# Mutating an antibody Fv against a Nitrospirota STAS domain-containing protein

Target sequence, possibly a single domain of the protein: MNNFSILSKTINGIVIFLPKGYVNDLGAENLEHACEEFLSKEMKKVVINFSEIQYINSIGASIFTGIVQKIAEHNGMLCFTNMKKVHSDVFEMLGITRHVKVFKEEKDAVNFLKESN

Starting Fv: VH: QVQLVQSGAEVKKPGSSVKVSCKASGYTFSSYAIHWVRQAPGQGLEWMGIILPSVDFAYYNQRFKGRVTITADESTSTAYMELSSLRSEDTAVYYCARTSIKDSELQYWGQGTLVTVSS VL: DIVMTQTPLSLSVTPGQPASISCRSSQSLQDLKGNTYLHWYLQKPGQSPQLLIYKASNRASGVPDRFSGSGSGTDFTLKISRVEAEDVGVYYCMQSLIYPITFGQGTKLEIK

Predicted structure:
Amino acid sequence: MNNFSILSKTINGIVIFLPKGYVNDLGAENLEHACEEFLSKEMKKVVINFSEIQYINSIGASIFTGIVQKIAEHNGMLCFTNMKKVHSDVFEMLGITRHVKVFKEEKDAVNFLKESN
Amino acid sequence: QVQLVQSGAEVKKPGSSVKVSCKASGYTFSSYAIHWVRQAPGQGLEWMGIILPSVDFAYYNQRFKGRVTITADESTSTAYMELSSLRSEDTAVYYCARTSIKDSELQYWGQGTLVTVSS
Amino acid sequence: DIVMTQTPLSLSVTPGQPASISCRSSQSLQDLKGNTYLHWYLQKPGQSPQLLIYKASNRASGVPDRFSGSGSGTDFTLKISRVEAEDVGVYYCMQSLIYPITFGQGTKLEIK
Repeated sequence: MNNFSILSKTINGIVIFLPKGYVNDLGAENLEHACEEFLSKEMKKVVINFSEIQYINSIGASIFTGIVQKIAEHNGMLCFTNMKKVHSDVFEMLGITRHVKVFKEEKDAVNFLKESN
Repeated sequence: QVQLVQSGAEVKKPGSSVKVSCKASGYTFSSYAIHWVRQAPGQGLEWMGIILPSVDFAYYNQRFKGRVTITADESTSTAYMELSSLRSEDTAVYYCARTSIKDSELQYWGQGTLVTVSS
Repeated sequence: DIVMTQTPLSLSVTPGQPASISCRSSQSLQDLKGNTYLHWYLQKPGQSPQLLIYKASNRASGVPDRFSGSGSGTDFTLKISRVEAEDVGVYYCMQSLIYPITFGQGTKLEIK
């Protein structure tokens, strides 16, 4: 009923996740696990592209706070891109966007991260 | 100017449910989140959850997962908190409170609703 | 969850004397831009909580200037330069950086 998948790619030490579909507890846990795998390989610059996300439930949103915290614990950097207004409003209400840089397009986040240390 | 007026005190039996209302006035209801906080007698404050009426999104403290439902009715400018499967330790004063979507300091508080759970 | 620890839990003060309440968080309450999400409330007997200080050091509207907040990172302090009778009640710190929102245990202030 609710489909979820994650595409990932890497560019110059930057990992880019493109989750697709419904970010519920299972979908967000899969995204968190994927983030942990790249962090264990010292890839600490992360982009999450929201363009293919259809829906985020409350459990899915809470797992994003865990992702933010894990990246911060590894001294990494997290960017969000292509957020719909509904999702940005929810994440702003929950304070998640206080911890990440938000860009309209993926290329802008990649450029920002390439010039950061 | 901004007011949050809550429904009256309730006495409930264990295992039942309670639904507390919070009627807002003095501002554009859909533009601000409503929080729910409770306080057991002689105890501290415990955050229960939040609703953003404009997108009909509620988020809960995991301690209450499965027992708390927070809703809002924009036509009456009223938020509701329902707590199910009541136990004696749910005896508390239940507050609604408002803040802006960007700042989460709780500026305005309802008067509180005492819910007593006893057999 | 972020644990908020207040000290002392109880305080008895002679009117006109200063008072100081400490709040410590289990992790930093600062966001990427340097904003701090620590707030102080007073709950007077029989009343709802009232906002005193927001974002560590900003007095809410109508709060007397004898109240001040300071601190950063994980260590915060509320000070009352001269305690008055109307200051009695329970003081709570609250963090709003990471959900769930959490409160300190409270500090009861009494007049000697």

The site on this STAS domain-containing protein is mostly helical. Heavy-chain CDRs surround target Met93 and reach toward Ser58, while light-chain CDRs meet target Leu94, Arg98 and His99. All structures are computer models, and the binding effects are predicted from them, not measured.

Each trial mutates the baseline, the best design so far. Numbering is sequential along each chain and follows no antibody scheme.

## Light-chain Asp31→Arg

Asp31 in CDR-L1 lies against target Arg98. With arginine here, predicted affinity falls below the baseline. The variant cannot be placed reliably, but repulsion between two neighbouring arginines is a plausible cause.

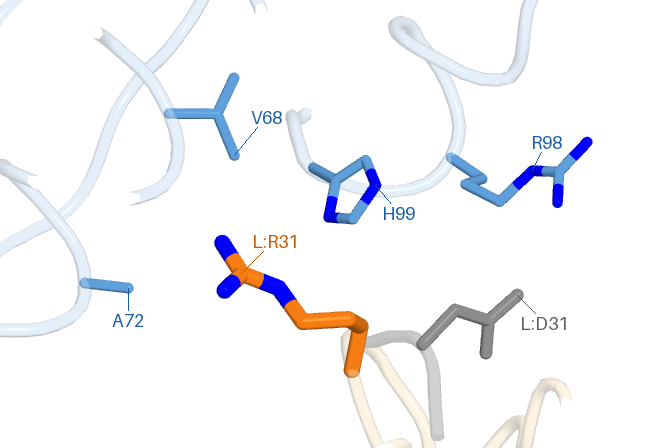
Light-chain Asp31→Arg, with the old side chain in gray, the new one in orange, and target Val68, Ala72, Arg98 and His99 in blue. Throughout, dashed lines are the polar contacts of just the one model drawn; the text follows the consensus of the predictions, so the two can differ.

## Light-chain Gln27→Thr

Gln27 in CDR-L1 only grazes target Gln69. The threonine variant has similar predicted affinity, and the baseline stands. Thr27 makes no consistent target contact, suggesting that this position contributes little.

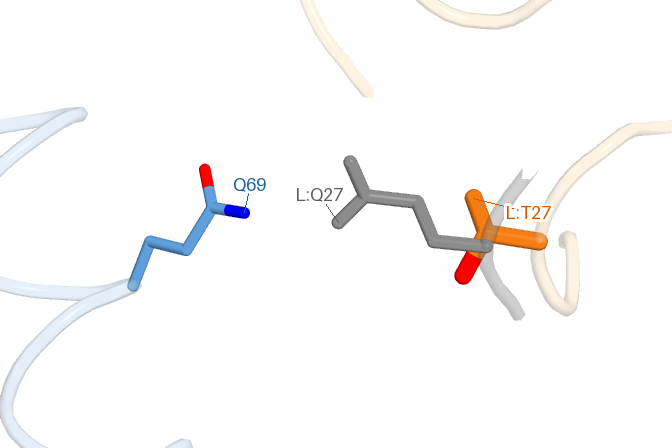
Light-chain Gln27→Thr beside target Gln69.

## Heavy-chain Ala58→Tyr

Ala58 in CDR-H2 has a marginal contact with target Ser58. Modelled engagement of the target drops sharply with tyrosine. No dependable pose emerges, though the ring may simply be too large for the space.

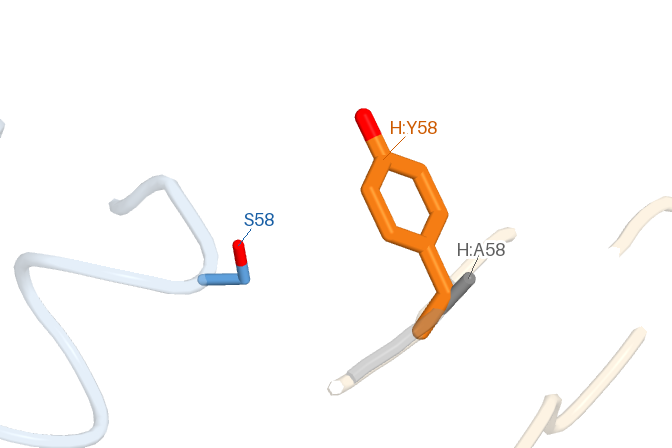
Heavy-chain Ala58→Tyr, laid onto the earlier design's pose, near target Ser58.

## Heavy-chain Val55→Ile / light-chain Ile98→Leu

Heavy-chain Val55 brushes target Val90, and light-chain Ile98 brushes target His99. With both mutated, predicted affinity worsens. The new contacts are uncertain, and the loss cannot be assigned to either of these conservative changes alone.

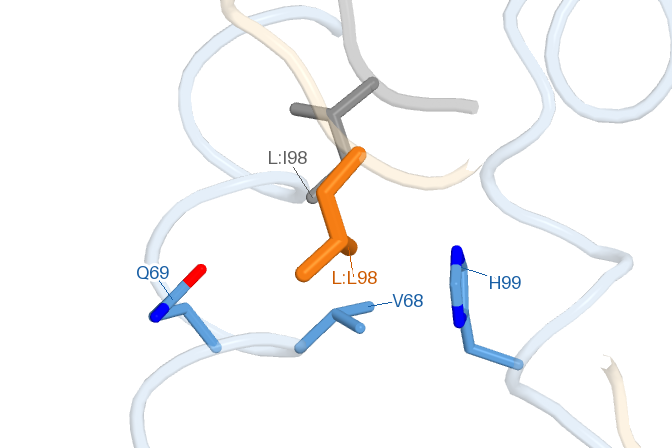
Light-chain Ile98→Leu with target Val68, Gln69 and His99.

## Heavy-chain Ser104→Pro / light-chain Leu32→Phe

Heavy-chain Ser104 in CDR-H3 hydrogen-bonds to target Arg98, while light-chain Leu32 in CDR-L1 rests on target His99 and Val100. Computed affinity for the double mutant roughly matches the baseline, so neither mutation is kept.

Pro104 sits against target Arg98, and Phe32 meets target Arg98 and His99. Heavy-chain Ile101 gains contact with target Glu92 as light-chain Asp31 loses target Arg98. These exchanges may cancel out.

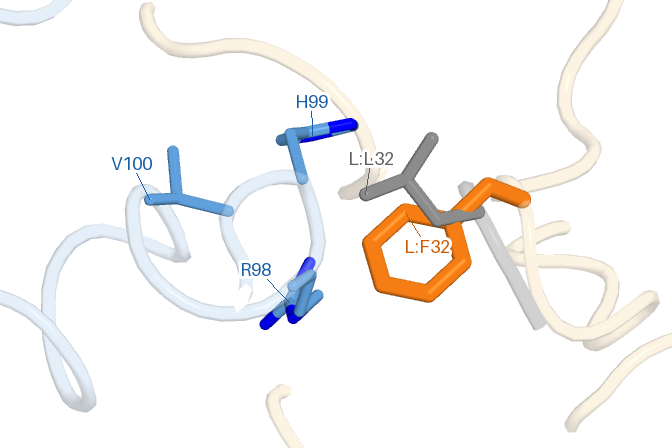
Light-chain Leu32→Phe with target Arg98, His99 and Val100.

## Heavy-chain Leu52→Phe

Leu52 in CDR-H2 touches target Asp89 and Met93. Phenylalanine diminishes predicted affinity relative to the baseline. Its placement is uncertain, but a larger, rigid side chain could crowd target Met93.

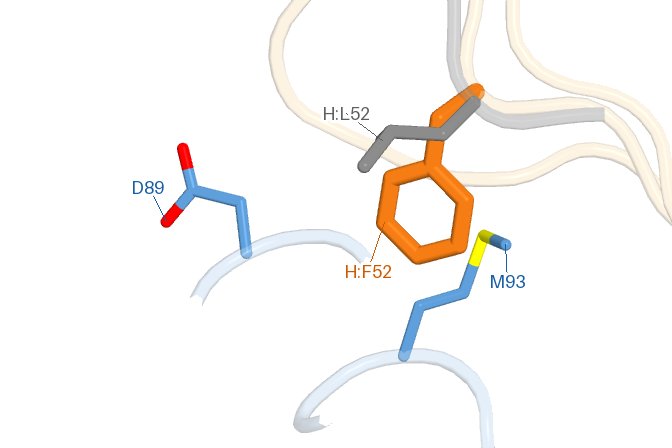
Heavy-chain Leu52→Phe, laid onto the earlier design's pose, with target Asp89 and Met93.

## Heavy-chain Phe57→Met

Phe57 in CDR-H2 spans target Asn57, Ser58, Val90 and Met93. The methionine variant has far lower predicted affinity than the baseline. There is no trustworthy pose to inspect, but a slim, flexible chain probably cannot bridge these two stretches of the target as a broad ring does.

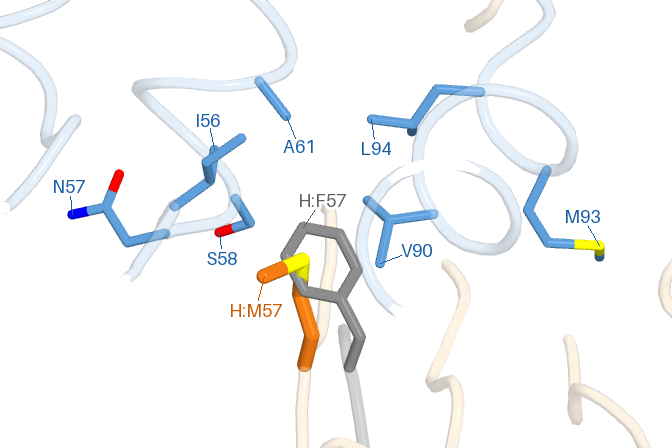
Heavy-chain Phe57→Met among target residues including Asn57, Ser58, Val90 and Met93.

## Heavy-chain Ser104→Pro

This trial replaces Ser104, the hydrogen-bond partner of target Arg98, on its own. Modelled engagement is essentially unchanged, and serine stays.

Proline again lies against target Arg98, and heavy-chain Ile101 again reaches target Glu92. The serine's hydrogen bond therefore seems replaceable, and the earlier light-chain Leu32→Phe appears to have had little net effect.

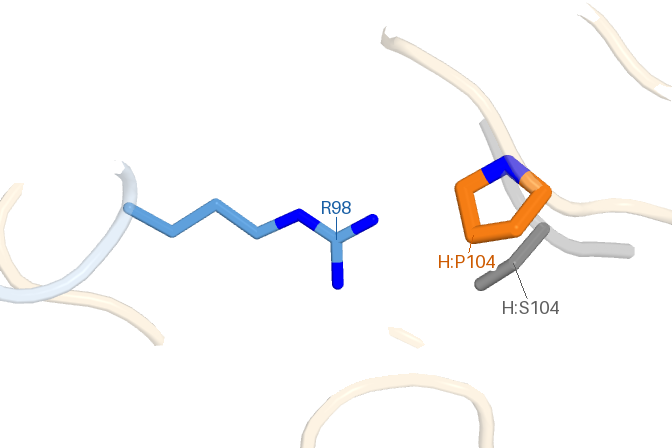
Heavy-chain Ser104→Pro beside target Arg98.

## Heavy-chain Ser104→Glu

The same serine, next to target Arg98, now becomes an acid. Predicted affinity worsens greatly, and the complex is not modelled with confidence. Charge pairing alone would suggest a gain, so the longer side chain may lack room for a salt bridge.

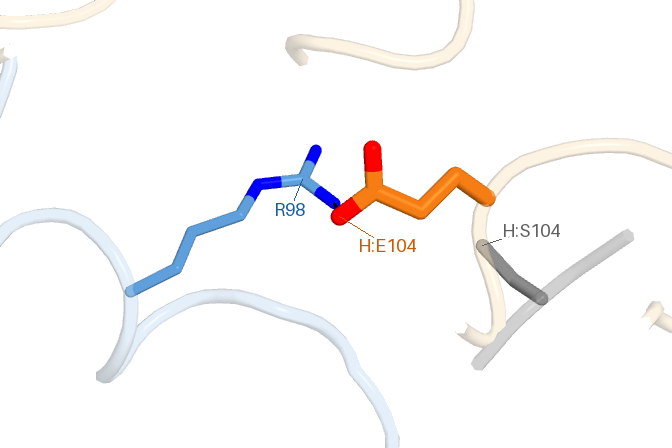
Heavy-chain Ser104→Glu beside target Arg98.

## Heavy-chain Val55→Tyr / light-chain Leu97→Ile

Heavy-chain Val55 in CDR-H2 just reaches target Val90, and light-chain Leu97 in CDR-L3 rests on target His99. Computed affinity increases with the pair, which becomes the new baseline.

Tyr55 lies along target Val86 and Asp89 and hydrogen-bonds to the aspartate, while Ile97 keeps the contact with target His99. Heavy-chain Ala33 loses its packing with target Met93, and heavy-chain Ser104 its bond to target Arg98. The tyrosine's added reach could explain the gain, but this trial does not separate the two mutations.

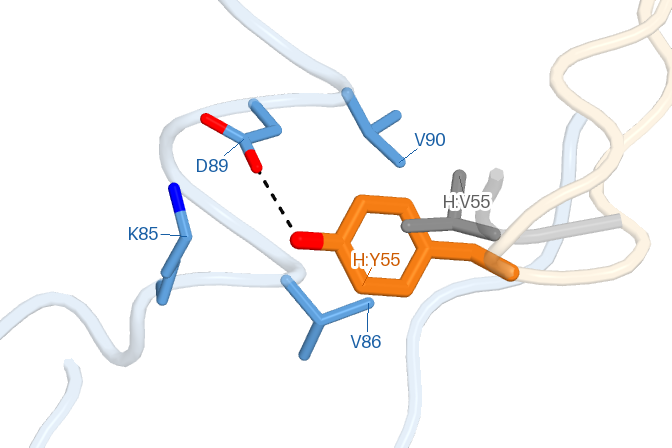
Heavy-chain Val55→Tyr with target Lys85, Val86, Asp89 and Val90.

## Light-chain Tyr99→Met

Tyr99 in CDR-L3 touches target Met93 and Leu94 and hydrogen-bonds to the Met93 backbone. With methionine, predicted affinity improves greatly over the baseline, and the mutation is carried forward.

Met99 nestles against target Leu94, and their backbones share a hydrogen bond. Light-chain Ile97 gains a backbone hydrogen bond to target Arg98 and light-chain Ile98 meets target Gly95, although heavy-chain Lys102 loses target Glu92. The slimmer side chain may let the whole loop settle closer.

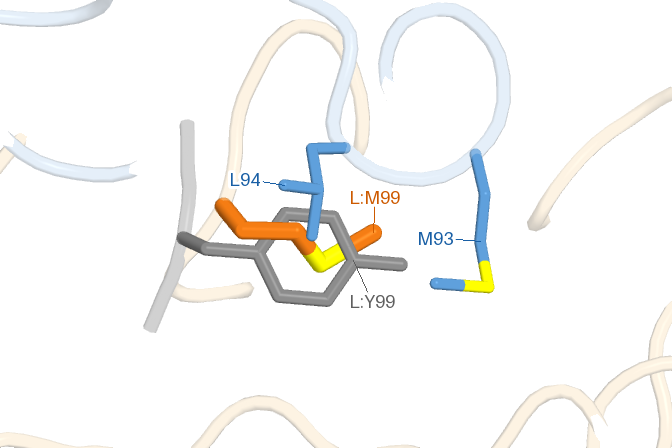
Light-chain Tyr99→Met with target Met93 and Leu94.

## Heavy-chain Ala33→Val

In the current baseline, Ala33 in CDR-H1 hardly reaches target Met93. The valine variant has higher predicted affinity and becomes the baseline.

Val33 presses against target Met93, and heavy-chain Ile101 gains contacts with target Asp89, Glu92 and Met93. The extra methyl groups probably fill a gap in the hydrophobic lining around the methionine.

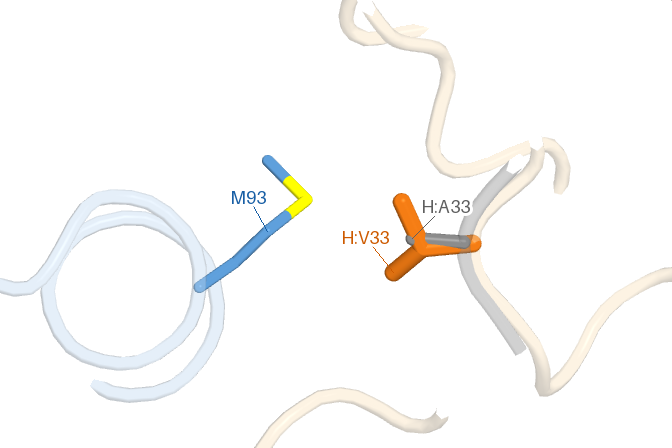
Heavy-chain Ala33→Val beside target Met93.

## Heavy-chain Tyr55→Phe

Tyr55 contacts target Val86 and hydrogen-bonds to target Asp89, and this mutation removes only its hydroxyl. Modelled engagement weakens, so tyrosine stays.

The ring still touches both residues, but the hydrogen bond is gone, and light-chain Ile98 loses contact with target Ile96. This suggests that the hydroxyl's bond to the carboxylate is part of what tyrosine contributes.

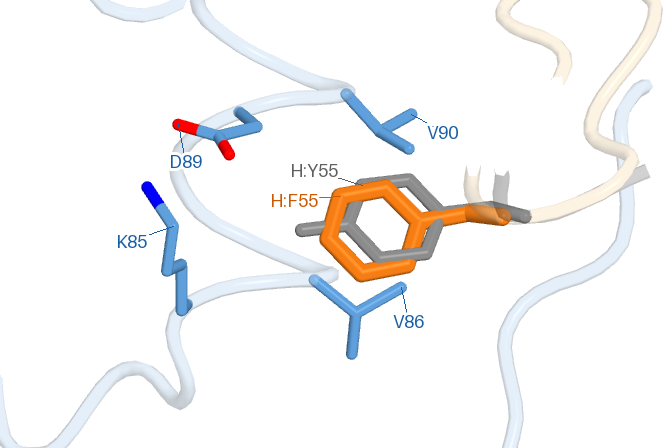
Heavy-chain Tyr55→Phe with target Lys85, Val86, Asp89 and Val90.

## Light-chain Ile98→Ser

Ile98 in CDR-L3 now lies against target Thr65, Gly95 and Ile96. With serine, predicted affinity is about maintained, and the baseline stands.

Ser98 only skims target His99, and the backbone hydrogen bonds from light-chain Ile97 and Met99 to the target disappear. The contacts do not explain why these losses cost so little.

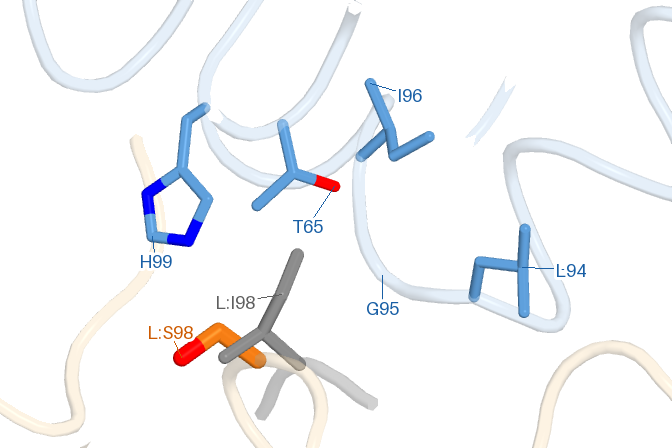
Light-chain Ile98→Ser with target Thr65, Leu94, Gly95, Ile96 and His99.

## Heavy-chain Phe57→Tyr / Tyr59→Ile

In CDR-H2, Phe57 covers target Asn57, Ser58, Val90, Met93 and Leu94, while Tyr59 meets target Ser58, Ser62 and Leu94. Computed affinity decreases relative to the baseline when both change.

Tyr57 hydrogen-bonds to the backbone of target Ile56, Asn57 and Ser58 but leaves Met93 and Leu94. Heavy-chain Ile59 misses target Ser62, and light-chain Ile98 loses target Ile96. The new polar bonds may not repay the lost hydrophobic contact, although neither mutation is tested alone.

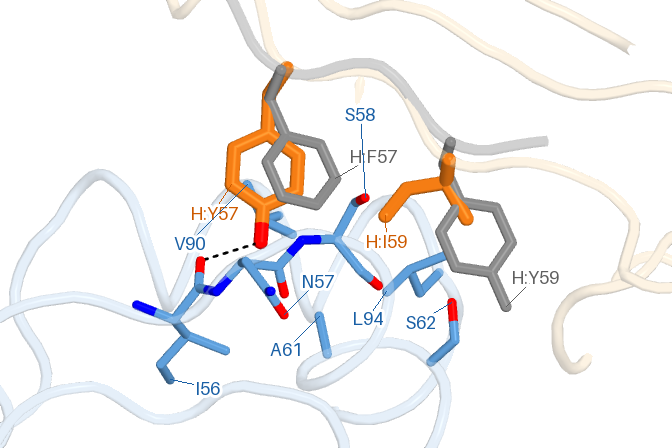
Heavy-chain Phe57→Tyr / Tyr59→Ile among target residues including Ile56, Asn57, Ser58, Ser62 and Leu94.

## Heavy-chain Tyr59→Trp

Tyr59 sits against target Ser58, Ser62 and Leu94. Tryptophan roughly retains the baseline's predicted affinity and is not adopted. It keeps the contacts with target Ser58 and Leu94 and hydrogen-bonds to Ser62, so either aromatic side chain seems able to cover this patch.

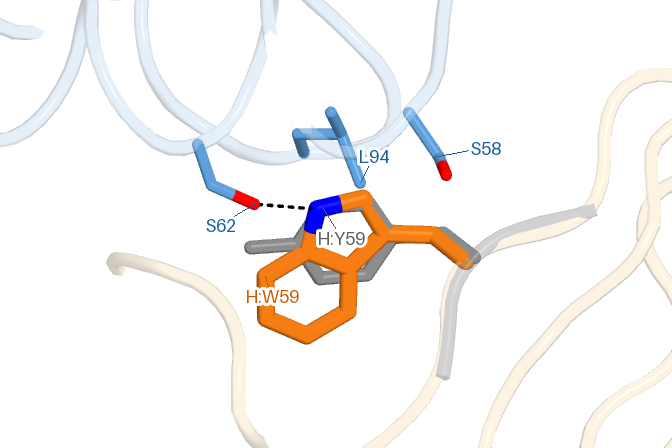
Heavy-chain Tyr59→Trp with target Ser58, Ser62 and Leu94.

## Heavy-chain Ser104→Tyr

Ser104 has only a glancing contact with target Arg98 in this baseline. The tyrosine variant has far lower predicted affinity and is dropped.

Tyr104 reaches target Met93 and hydrogen-bonds to its backbone, and heavy-chain Ala58 gains a backbone hydrogen bond to target Ser58. However, heavy-chain Ile101 loses target Met93, and light-chain Ile98 loses target Ile96. Since proline is tolerated here and glutamate is not, larger side chains probably disturb the surrounding fit.

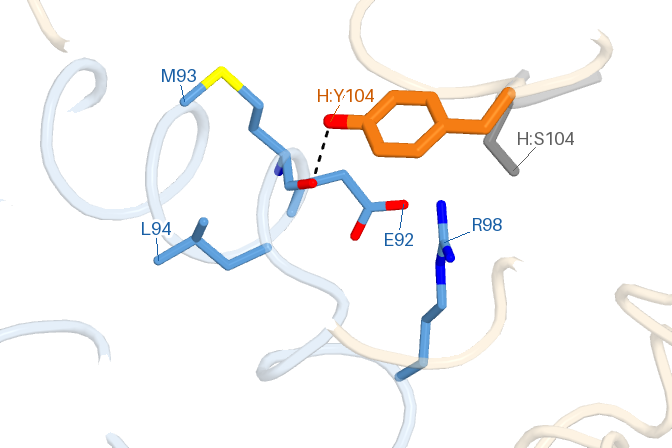
Heavy-chain Ser104→Tyr with target Glu92, Met93, Leu94 and Arg98.

## The resulting design

The best design carries heavy-chain Ala33→Val / Val55→Tyr and light-chain Leu97→Ile / Tyr99→Met. Its predicted binding is far better than that of the starting Fv, and its interface is modelled with confidence.

Final Fv: VH: QVQLVQSGAEVKKPGSSVKVSCKASGYTFSSYVIHWVRQAPGQGLEWMGIILPSYDFAYYNQRFKGRVTITADESTSTAYMELSSLRSEDTAVYYCARTSIKDSELQYWGQGTLVTVSS VL: DIVMTQTPLSLSVTPGQPASISCRSSQSLQDLKGNTYLHWYLQKPGQSPQLLIYKASNRASGVPDRFSGSGSGTDFTLKISRVEAEDVGVYYCMQSIIMPITFGQGTKLEIK

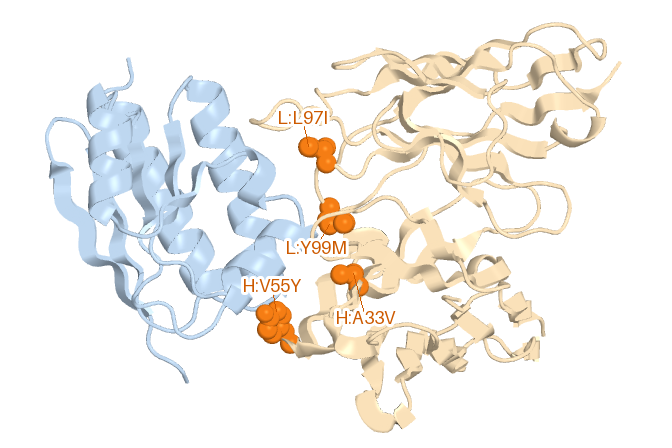
The whole final complex, with the target in pale blue, the binder in pale orange, and side chains that differ from the start as orange spheres.

## What this target wants from a binder

The predictions favor a snug hydrophobic enclosure for target Met93, formed by heavy-chain Val33, Ile50, Leu52, Phe57 and Ile101. Within it, valine is preferred to alanine at 33, leucine to phenylalanine at 52, and phenylalanine strongly to methionine at 57. Nearby, heavy-chain 55 does best with a tyrosine that hydrogen-bonds to target Asp89, and heavy-chain 59 accepts tyrosine or tryptophan.

On the light chain, they favor methionine at 99 against target Leu94, with Asp31, Leu32, Tyr37, Ser96 and Ile97 gathered around target Arg98. Light-chain 27 and 98 tolerate threonine and serine, respectively.

They disfavor arginine at light-chain 31, tyrosine at heavy-chain 58, and glutamate or tyrosine at heavy-chain 104. Variants that add hydrogen bonds while pulling heavy-chain 57 or 101 away from target Met93 also fare worse, so that packing appears worth protecting.